The target is a MarR family protein from Roseobacteraceae.

Target sequence: MANQTSTGISTTRAQKAVLVQLESQGNRITTLALRLGISKQATSKLVQDLEGKKLVTRVPDPDDSRASLIQFTDAGKAVVETTVLYFEGLELKLGAQIGREDLNLVKAKLKQVANIMDPHGF

Starting nanobody, numbered sequentially along the chain: DVQLVESGGGLVQPGGSLRLSCAASGDTSRIELMGWYRQAPGKQRELVATIGVAGYFRYADSVKGRFTISRDNAKNTVYLQMNSLRPEDTAVYYCNAYYPDSPDDIVLYWGQGTLVTVSS

Predicted starting complex, target first:
């Protein structure tokens, strides 16, 4: 007889973008904002949401105790790890179905299209 | 919603074997990966093994050659066969499931855990 209950932890694309930029030692919000190319205020809101989901935590910056570093929780690490594993598995599935050579060609052509479109800012 | 129920934990001597099971129920059609993490006392939770619907799998280096993950699609159940167990394998083992709910919203479900103790 099992009475265990599972709970889901959901994240949006913007929230996952923050998690992907975090380093193991933690980062200041200003660093995360720079890497994401968005405002400090927008980054702070994403971090606050992730903190409410218990995916990140704040610790004092060892170099300046008045500042905070944003760090992963165990749950946050698992979200990033599992997302990476999912995309690795997806690439293997695609390669098995359309062939690795064709998959590599598609990836190269998409990179070329992205580079062409980048200067125009669609 | 998805519910995950682990079973199969227990006390075993070094060198022994255990088989963990994780049964998924509810809306299981969108589960893309299932896997096992473990957490020893005073340590962070770490990946043990993962398996995907397309036959993708990954193992932590510390368990390669000793642990085998497998999936029974008919039962929506994932197994972890643990052989040659060592005291350092002692931990609570958690099942998880990766559920892409929408292109922008992905959910990671966890079970409640099952305790494995490796001791003489």
């Amino acid at each position: 007889m099992a009475n265990q209950t599972s709970t889901g932890i959901s994240t949006t694309r913007a929230q996952k973008a923050v998690l992907v930029q975090l380093e193991s030692q933690g980062n200041r919000i200003t660093t995360l904002a720079l890497r994401l190319g968005i405002s400090k205020q927008a980054t702070s809101k994403l971090v606050q949401d992730l903190e409410g989901k218990k995916l990140v935590t704040r610790v004092p910056d060892p170099d300046d105790s008045r500042a905070s570093l944003i760090q992963f929780t165990d749950a946050g690490k698992a979200v990033v790890e599992t997302t990476v594993l999912y995309f690795e598995g997806l690439e293997l599935k695609l390669g098995a179905q359309i062939g690795r050579e064709d998959l590599n060609l598609v990836k190269a052509k998409l990179k070329q299209v992205a580079n062409i479109m980048d200067p125009h800012g669609f | 919603d998805v519910q995950l129920v682990e079973s199969g934990g227990g006390l075993v001597q070094p060198g022994g074997s255990l088989r963990l099971s994780c049964a998924a129920s509810g809306d299981t059609s969108r589960i893309e990966l299932m896997g096992w993490y473990r957490q020893a006392p005073g340590k962070q939770r770490e990946l043990v093994a993962t398996i995907g619907v397309a036959g993708y799998f990954r193992y932590a280096d510390s368990v390669k050659g000793r642990f085998t993950i497998s999936r029974d699609n008919a039962k929506n159940t994932v197994y972890l066969q643990m052989n040659s167990l060592r005291p350092e394998d002692t931990a609570v083992y958690y099942c998880n499931a990766y559920y892409p709910d929408s292109p922008d919203d992905i959910v990671l479900y966890w079970g409640q855990g099952t305790l494995v103790t490796v001791s003489s």

Each effect below comes from comparing modelled complexes, so structures and outcomes alike are computed rather than measured.

What does L108→Y do to the starting nanobody? In CDR3, L108 pairs its backbone with target I9 and rests against target A78, V79 and T82.

Prediction: The mutant is a poorer predicted binder, and the model cannot place it reliably on the target. Tyrosine may be too bulky for the site. The starting design remains the parent, the best so far and the basis for the next mutant.

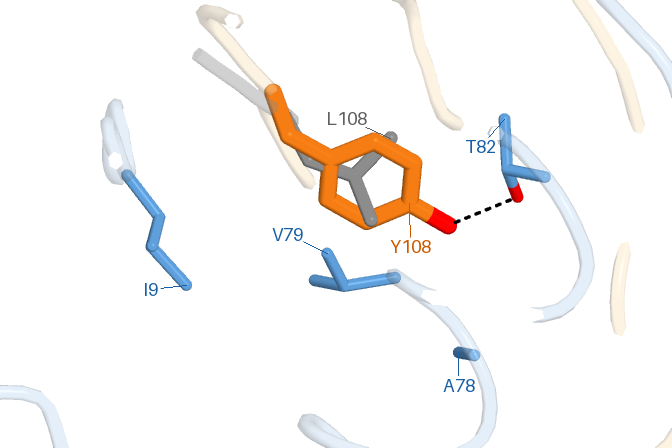
L108→Y beside target I9, A78, V79 and T82, with the old side chain gray, the new one orange and target residues blue. Here and below, any dashes link polar atoms that lie close in one sampled model; the discussion ignores those that don't recur across predictions.

What about P103→L? This CDR3 proline only grazes target R13.

Prediction: Predicted affinity is about the same. Leucine finds no lasting contact, so its extra hydrophobic surface probably goes unused. The parent keeps proline.

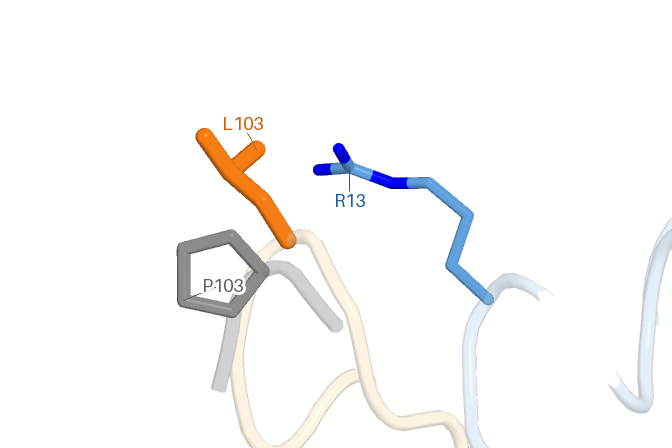
P103→L with target R13.

How does P100→V fare? P100, also in CDR3, has no consistent contact with the target.

Prediction: This is a predicted gain. Valine reaches target Y86, and covering part of that ring with a nonpolar side chain plausibly outweighs the contacts that binder Y109 and W110 lose at target T7 and S6. The mutant becomes the parent.

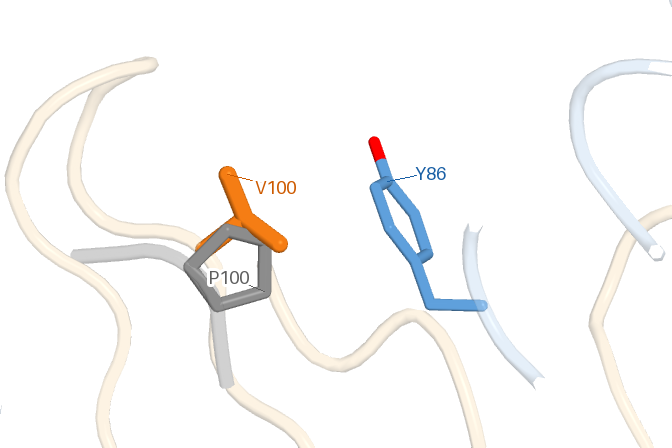
P100→V with target Y86.

What happens with L33→S? In CDR1, L33 lies against L85 and Y86 on a target helix.

Prediction: Predicted affinity falls sharply, and no dependable binding arrangement emerges. Small, polar serine probably cannot cover this hydrophobic patch as leucine does. L33 stays.

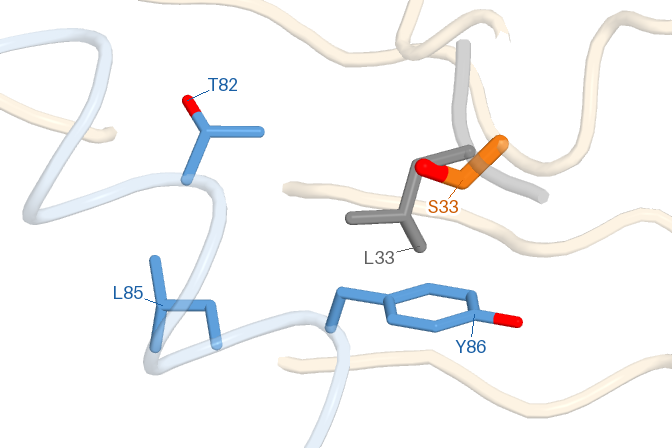
L33→S with target T82, L85 and Y86.

What is the effect of the charge reversal E32→R? This CDR1 glutamate leans on target Y86.

Prediction: The calculation disfavors it. Arginine still touches Y86, but hydrogen bonds from framework residues Y37, Q44 and Q112 disappear. A positive charge may sit poorly near target K93, though that is an inference. The parent keeps E32.

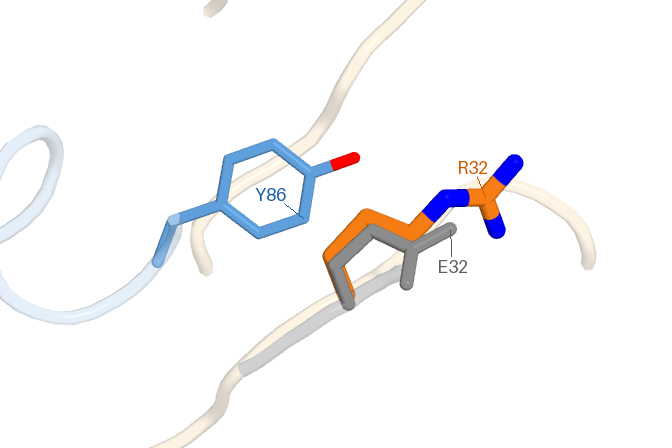
E32→R with target Y86.

What does removing a hydroxyl with Y98→F do? In CDR3, Y98 contacts target T82, T83 and Y86 and hydrogen-bonds to T83.

Prediction: The calculation shows little difference. Phenylalanine gives up the hydrogen bond but keeps the packing, suggesting that the ring does most of the work in this parent. The substitution is not kept.

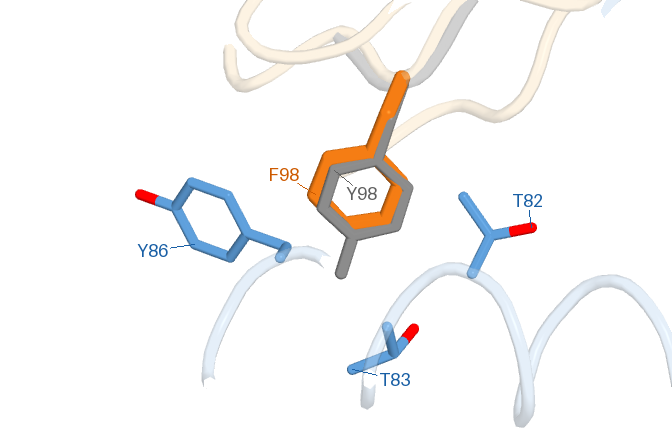
Y98→F with target T82, T83 and Y86.

How do Y56→T and V107→I fare together? In CDR2, Y56 spreads over target L85, E88, G89 and L92 and hydrogen-bonds to E88. In CDR3, V107 sits against target G8 and S10.

Prediction: The double mutant is a better predicted binder. Threonine retains only G89 and L92, isoleucine keeps valine's partners, and binder R45 gains a backbone hydrogen bond to target D74. Isoleucine may fit the strand more snugly, or threonine may ease crowding at the helix, but the two effects cannot be separated. Both enter the parent.

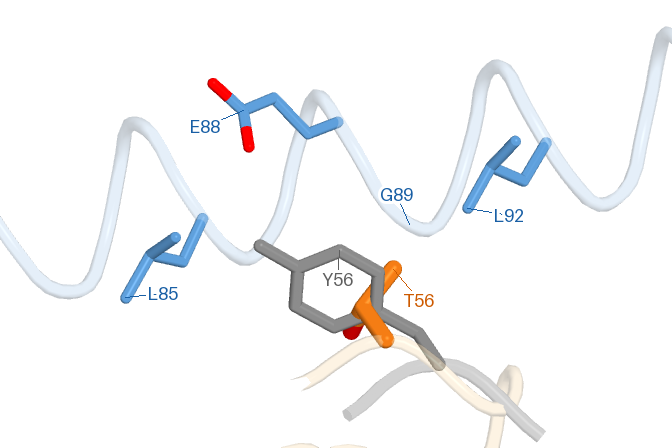
Y56→T with target L85, E88, G89 and L92.

What about combining Y98→F with L108→F? Y98 contacts target T82, T83 and Y86, while L108 lies between the target's I9 strand and helix residues A78, V79 and T82.

Prediction: The result is a large predicted loss. F98 lacks the hydrogen bond to T83, F108 no longer touches A78, and binder I106 loses its backbone pairing with target T11. A ring at 108 may disturb the strand pairing, although this mutant cannot apportion the blame. Neither substitution is kept.

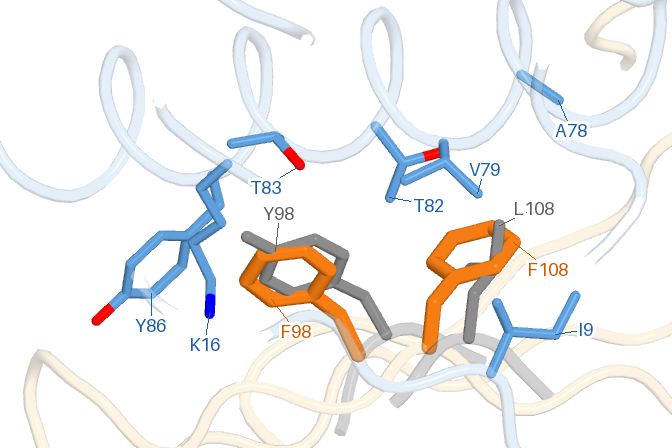
L108→F and Y98→F with target I9, K16, A78, V79, T82, T83 and Y86.

How does L33→I compare with the parent? The leucine resting on target L85 and Y86 is exchanged for its isomer.

Prediction: Predicted affinity falls. Isoleucine keeps both partners and adds T82, yet binder L4, W110 and Q112 lose hydrogen bonds to the target's N-terminal stretch. Branching closer to the backbone may shift how the nanobody sits. Leucine is retained.

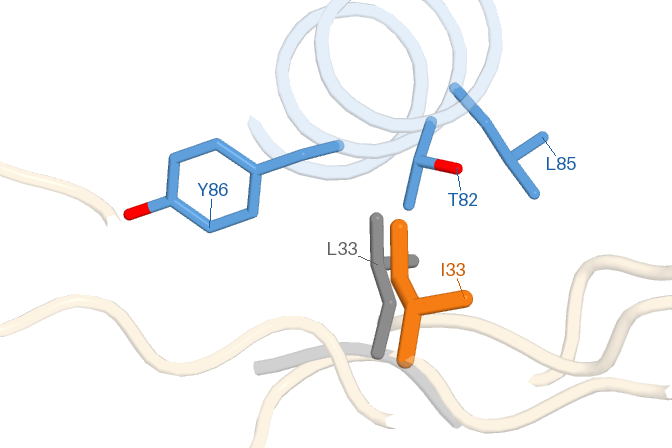
L33→I with target T82, L85 and Y86.

What does L108→Y do in the current parent? Here too, L108 pairs with target I9 and fits against A78, V79 and T82.

Prediction: It is predicted to impair binding severely. Tyrosine keeps the backbone pairing and forms a hydrogen bond to target T83, but leaves A78. The new bond apparently cannot compensate for fitting a rigid ring into a space that suits leucine. The parent is unchanged.

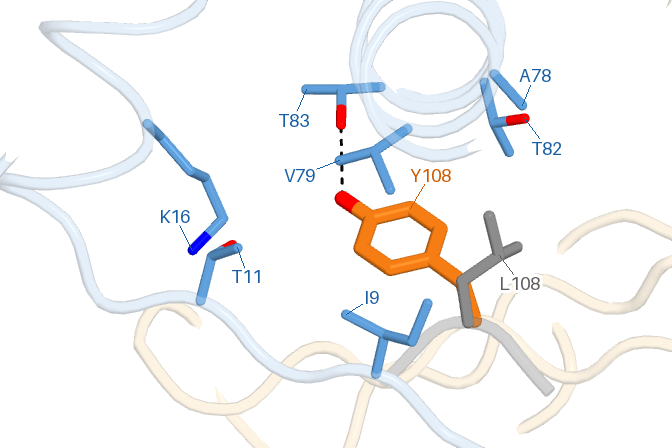
L108→Y with target I9, T11, K16, A78, V79, T82 and T83.

What happens with L33→F? An aromatic ring replaces the leucine that contacts target L85 and Y86.

Prediction: The calculation strongly disfavors this mutant and gives it no trustworthy position on the target. With serine, isoleucine and phenylalanine all behind leucine, the site seems to select for shape as well as hydrophobicity. L33 remains.

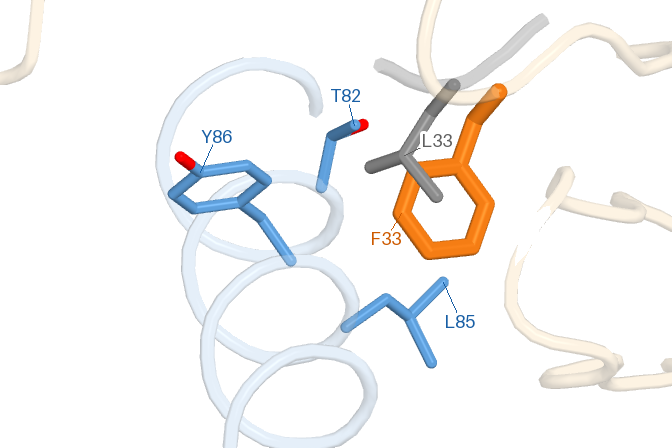
L33→F with target T82, L85 and Y86.

What is the effect of T50→A? In CDR2, T50 rests against target L85.

Prediction: This is a predicted loss. Alanine scarcely reaches L85, so the shorter side chain probably leaves a gap beside it. The parent keeps threonine.

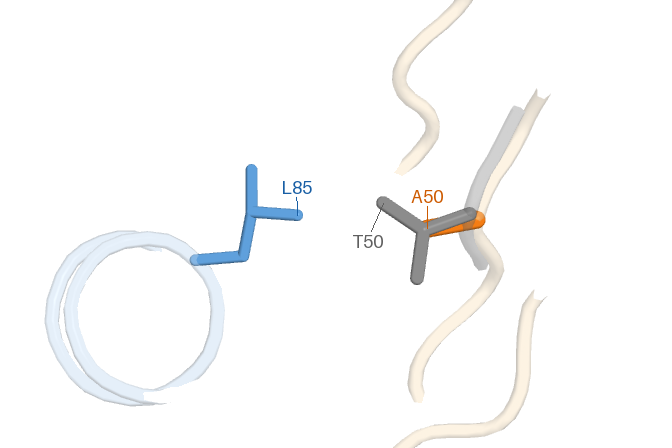
T50→A with target L85.

How does Y98→F fare alone in the current parent? Y98 still contacts target T82, T83 and Y86, with its hydrogen bond to T83.

Prediction: This time the mutant is a poorer predicted binder. The ring keeps its partners, but the bond to T83 goes, as do contacts between binder Q112 and target Q4 and T5. The hydroxyl's value seems to depend on the surrounding design, since removing it earlier made little difference. Y98 stays.

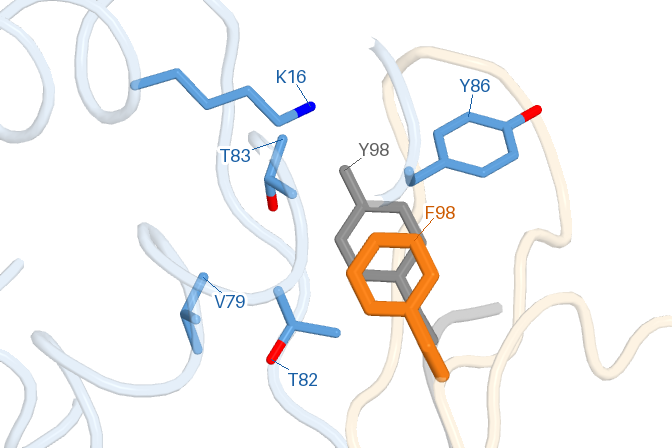
Y98→F with target K16, V79, T82, T83 and Y86.

What about T50→D together with I106→A? T50 touches target L85, while I106 in CDR3 pairs its backbone with target T11 and leans on K16.

Prediction: Predicted affinity drops steeply, and the modelled complex becomes unreliable. Aspartate would put a charge against hydrophobic L85 and alanine would offer K16 little, so either could be responsible. Both are discarded.

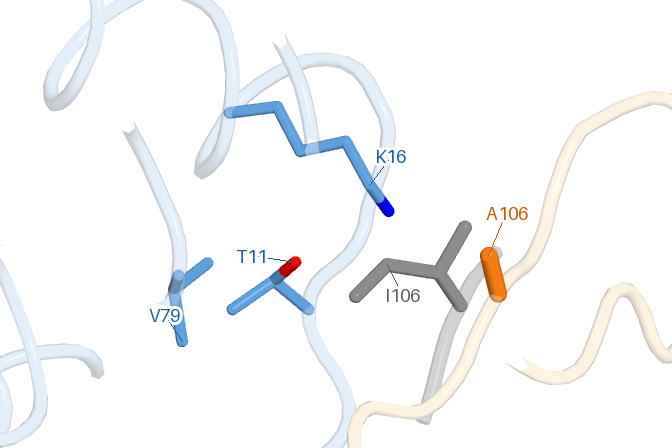
I106→A with target T11, K16 and V79.

What does D104→H do? In CDR3, D104 meets target R13 through packing, a backbone hydrogen bond and a salt bridge.

Prediction: Predicted binding is essentially level with the parent. Histidine still touches R13 and trades those two bonds for a backbone hydrogen bond to target K16. The salt bridge thus looks replaceable, but D104 is retained.

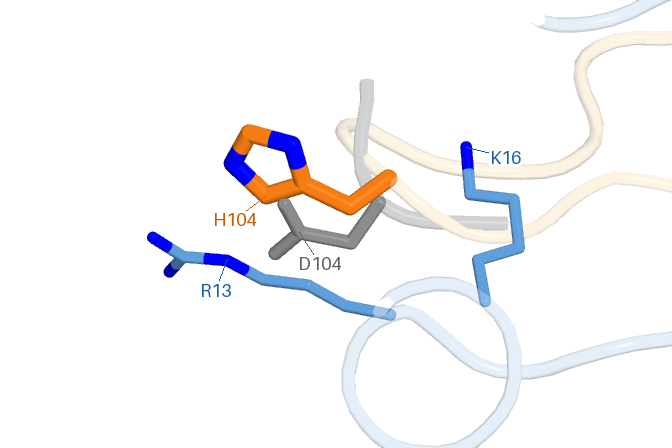
D104→H with target R13 and K16.

How does I106→S fare? I106 pairs with the backbone of target T11 and lays its nonpolar side chain against K16.

Prediction: The calculation favors it. Serine preserves the backbone pairing and adds hydrogen bonds to T11 and K16, while binder E32 gains a salt bridge with target K93. A small hydroxyl-bearing side chain probably suits these polar neighbors better than a hydrocarbon does. This mutant becomes the parent.

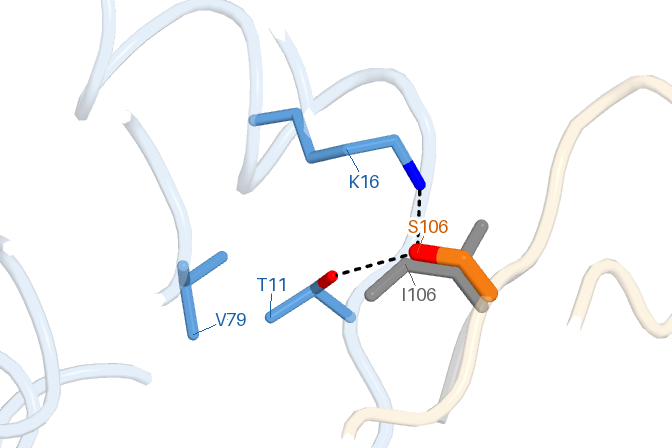
I106→S with target T11, K16 and V79.

What happens when D104→S is paired with L108→M? D104 holds target R13, and L108 contacts target I9, A78, V79 and T82.

Prediction: There is no clear predicted gain or loss. Like histidine, S104 gives up the salt bridge and makes a backbone hydrogen bond to target K16. M108 keeps all of leucine's partners but A78. Flexible methionine may fit where rings struggle, though the two substitutions could be offsetting each other. Neither is kept.

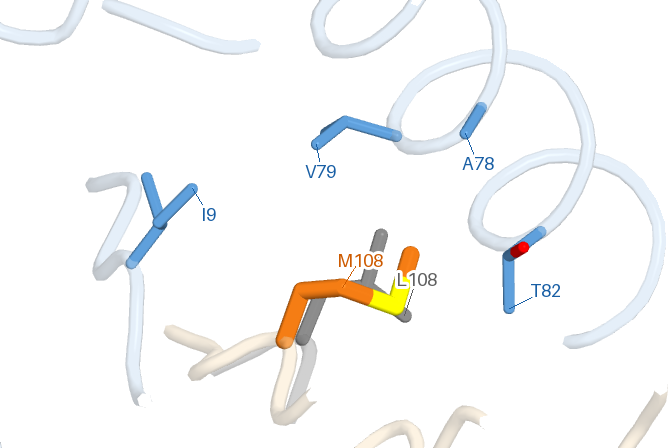
L108→M with target I9, A78, V79 and T82.

What is the effect of D105→T? This CDR3 aspartate only brushes target T11, T12, R13 and K16.

Prediction: It is predicted to improve binding. Threonine makes similarly faint contact with target S10, T11, T12 and K16, and binder Y109 and W110 lose interactions with target T7, so the contacts do not explain the gain. The substitution is kept.

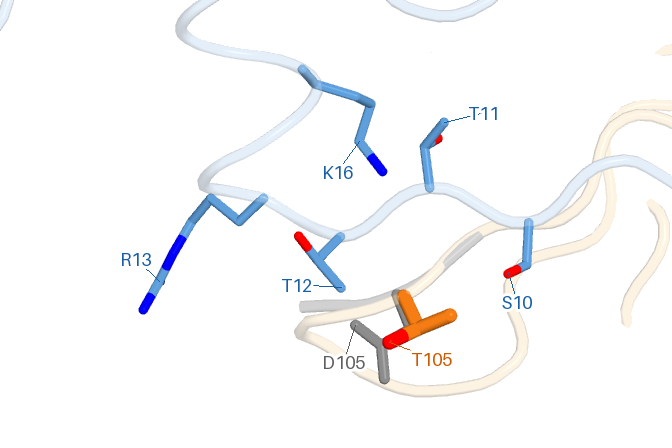
D105→T with target S10, T11, T12, R13 and K16.

That mutant is the best design overall. It carries Y56→T, P100→V, D105→T, I106→S and V107→I, has a confidently modelled interface, and is a far better predicted binder than the starting nanobody.

Final sequence: DVQLVESGGGLVQPGGSLRLSCAASGDTSRIELMGWYRQAPGKQRELVATIGVAGTFRYADSVKGRFTISRDNAKNTVYLQMNSLRPEDTAVYYCNAYYVDSPDTSILYWGQGTLVTVSS

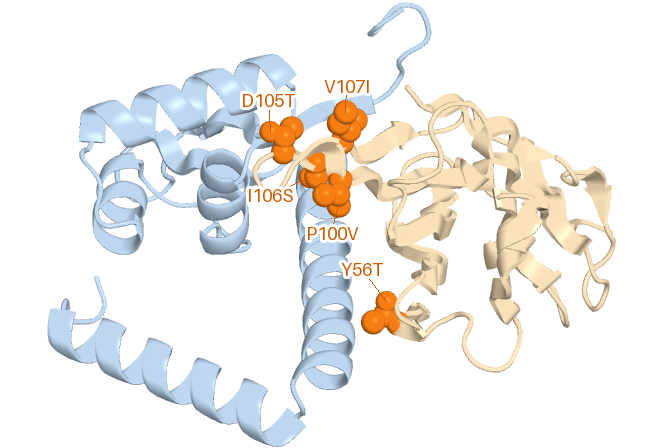
The final complex, with the target pale blue, the binder pale orange and side chains that differ from the start as orange spheres.

The predictions favor a binder that grips two parts of this target. Along the target's N-terminal strand, CDR3 residues 104, 106 and 108 pair their backbones with target R13, T11 and I9. Position 106 does better with small, polar serine than with isoleucine, and 108 suits leucine, perhaps methionine, against target A78, V79 and T82. Threonine is favored at 105 for unclear reasons, while 103 and 104 tolerate the changes tried.

On the target helix, L85 and Y86 call for closely fitted packing: leucine at binder position 33, threonine at 50, valine at 100 and a ring at 98, preferably tyrosine for its bond to target T83. Around that patch, binder E32 and R58 form salt bridges with target K93 and E88. T56 and I107 are favored as a pair.

The calculations argue against aromatic rings at 108, a smaller, larger or differently branched side chain at 33, alanine at 50 and arginine at 32.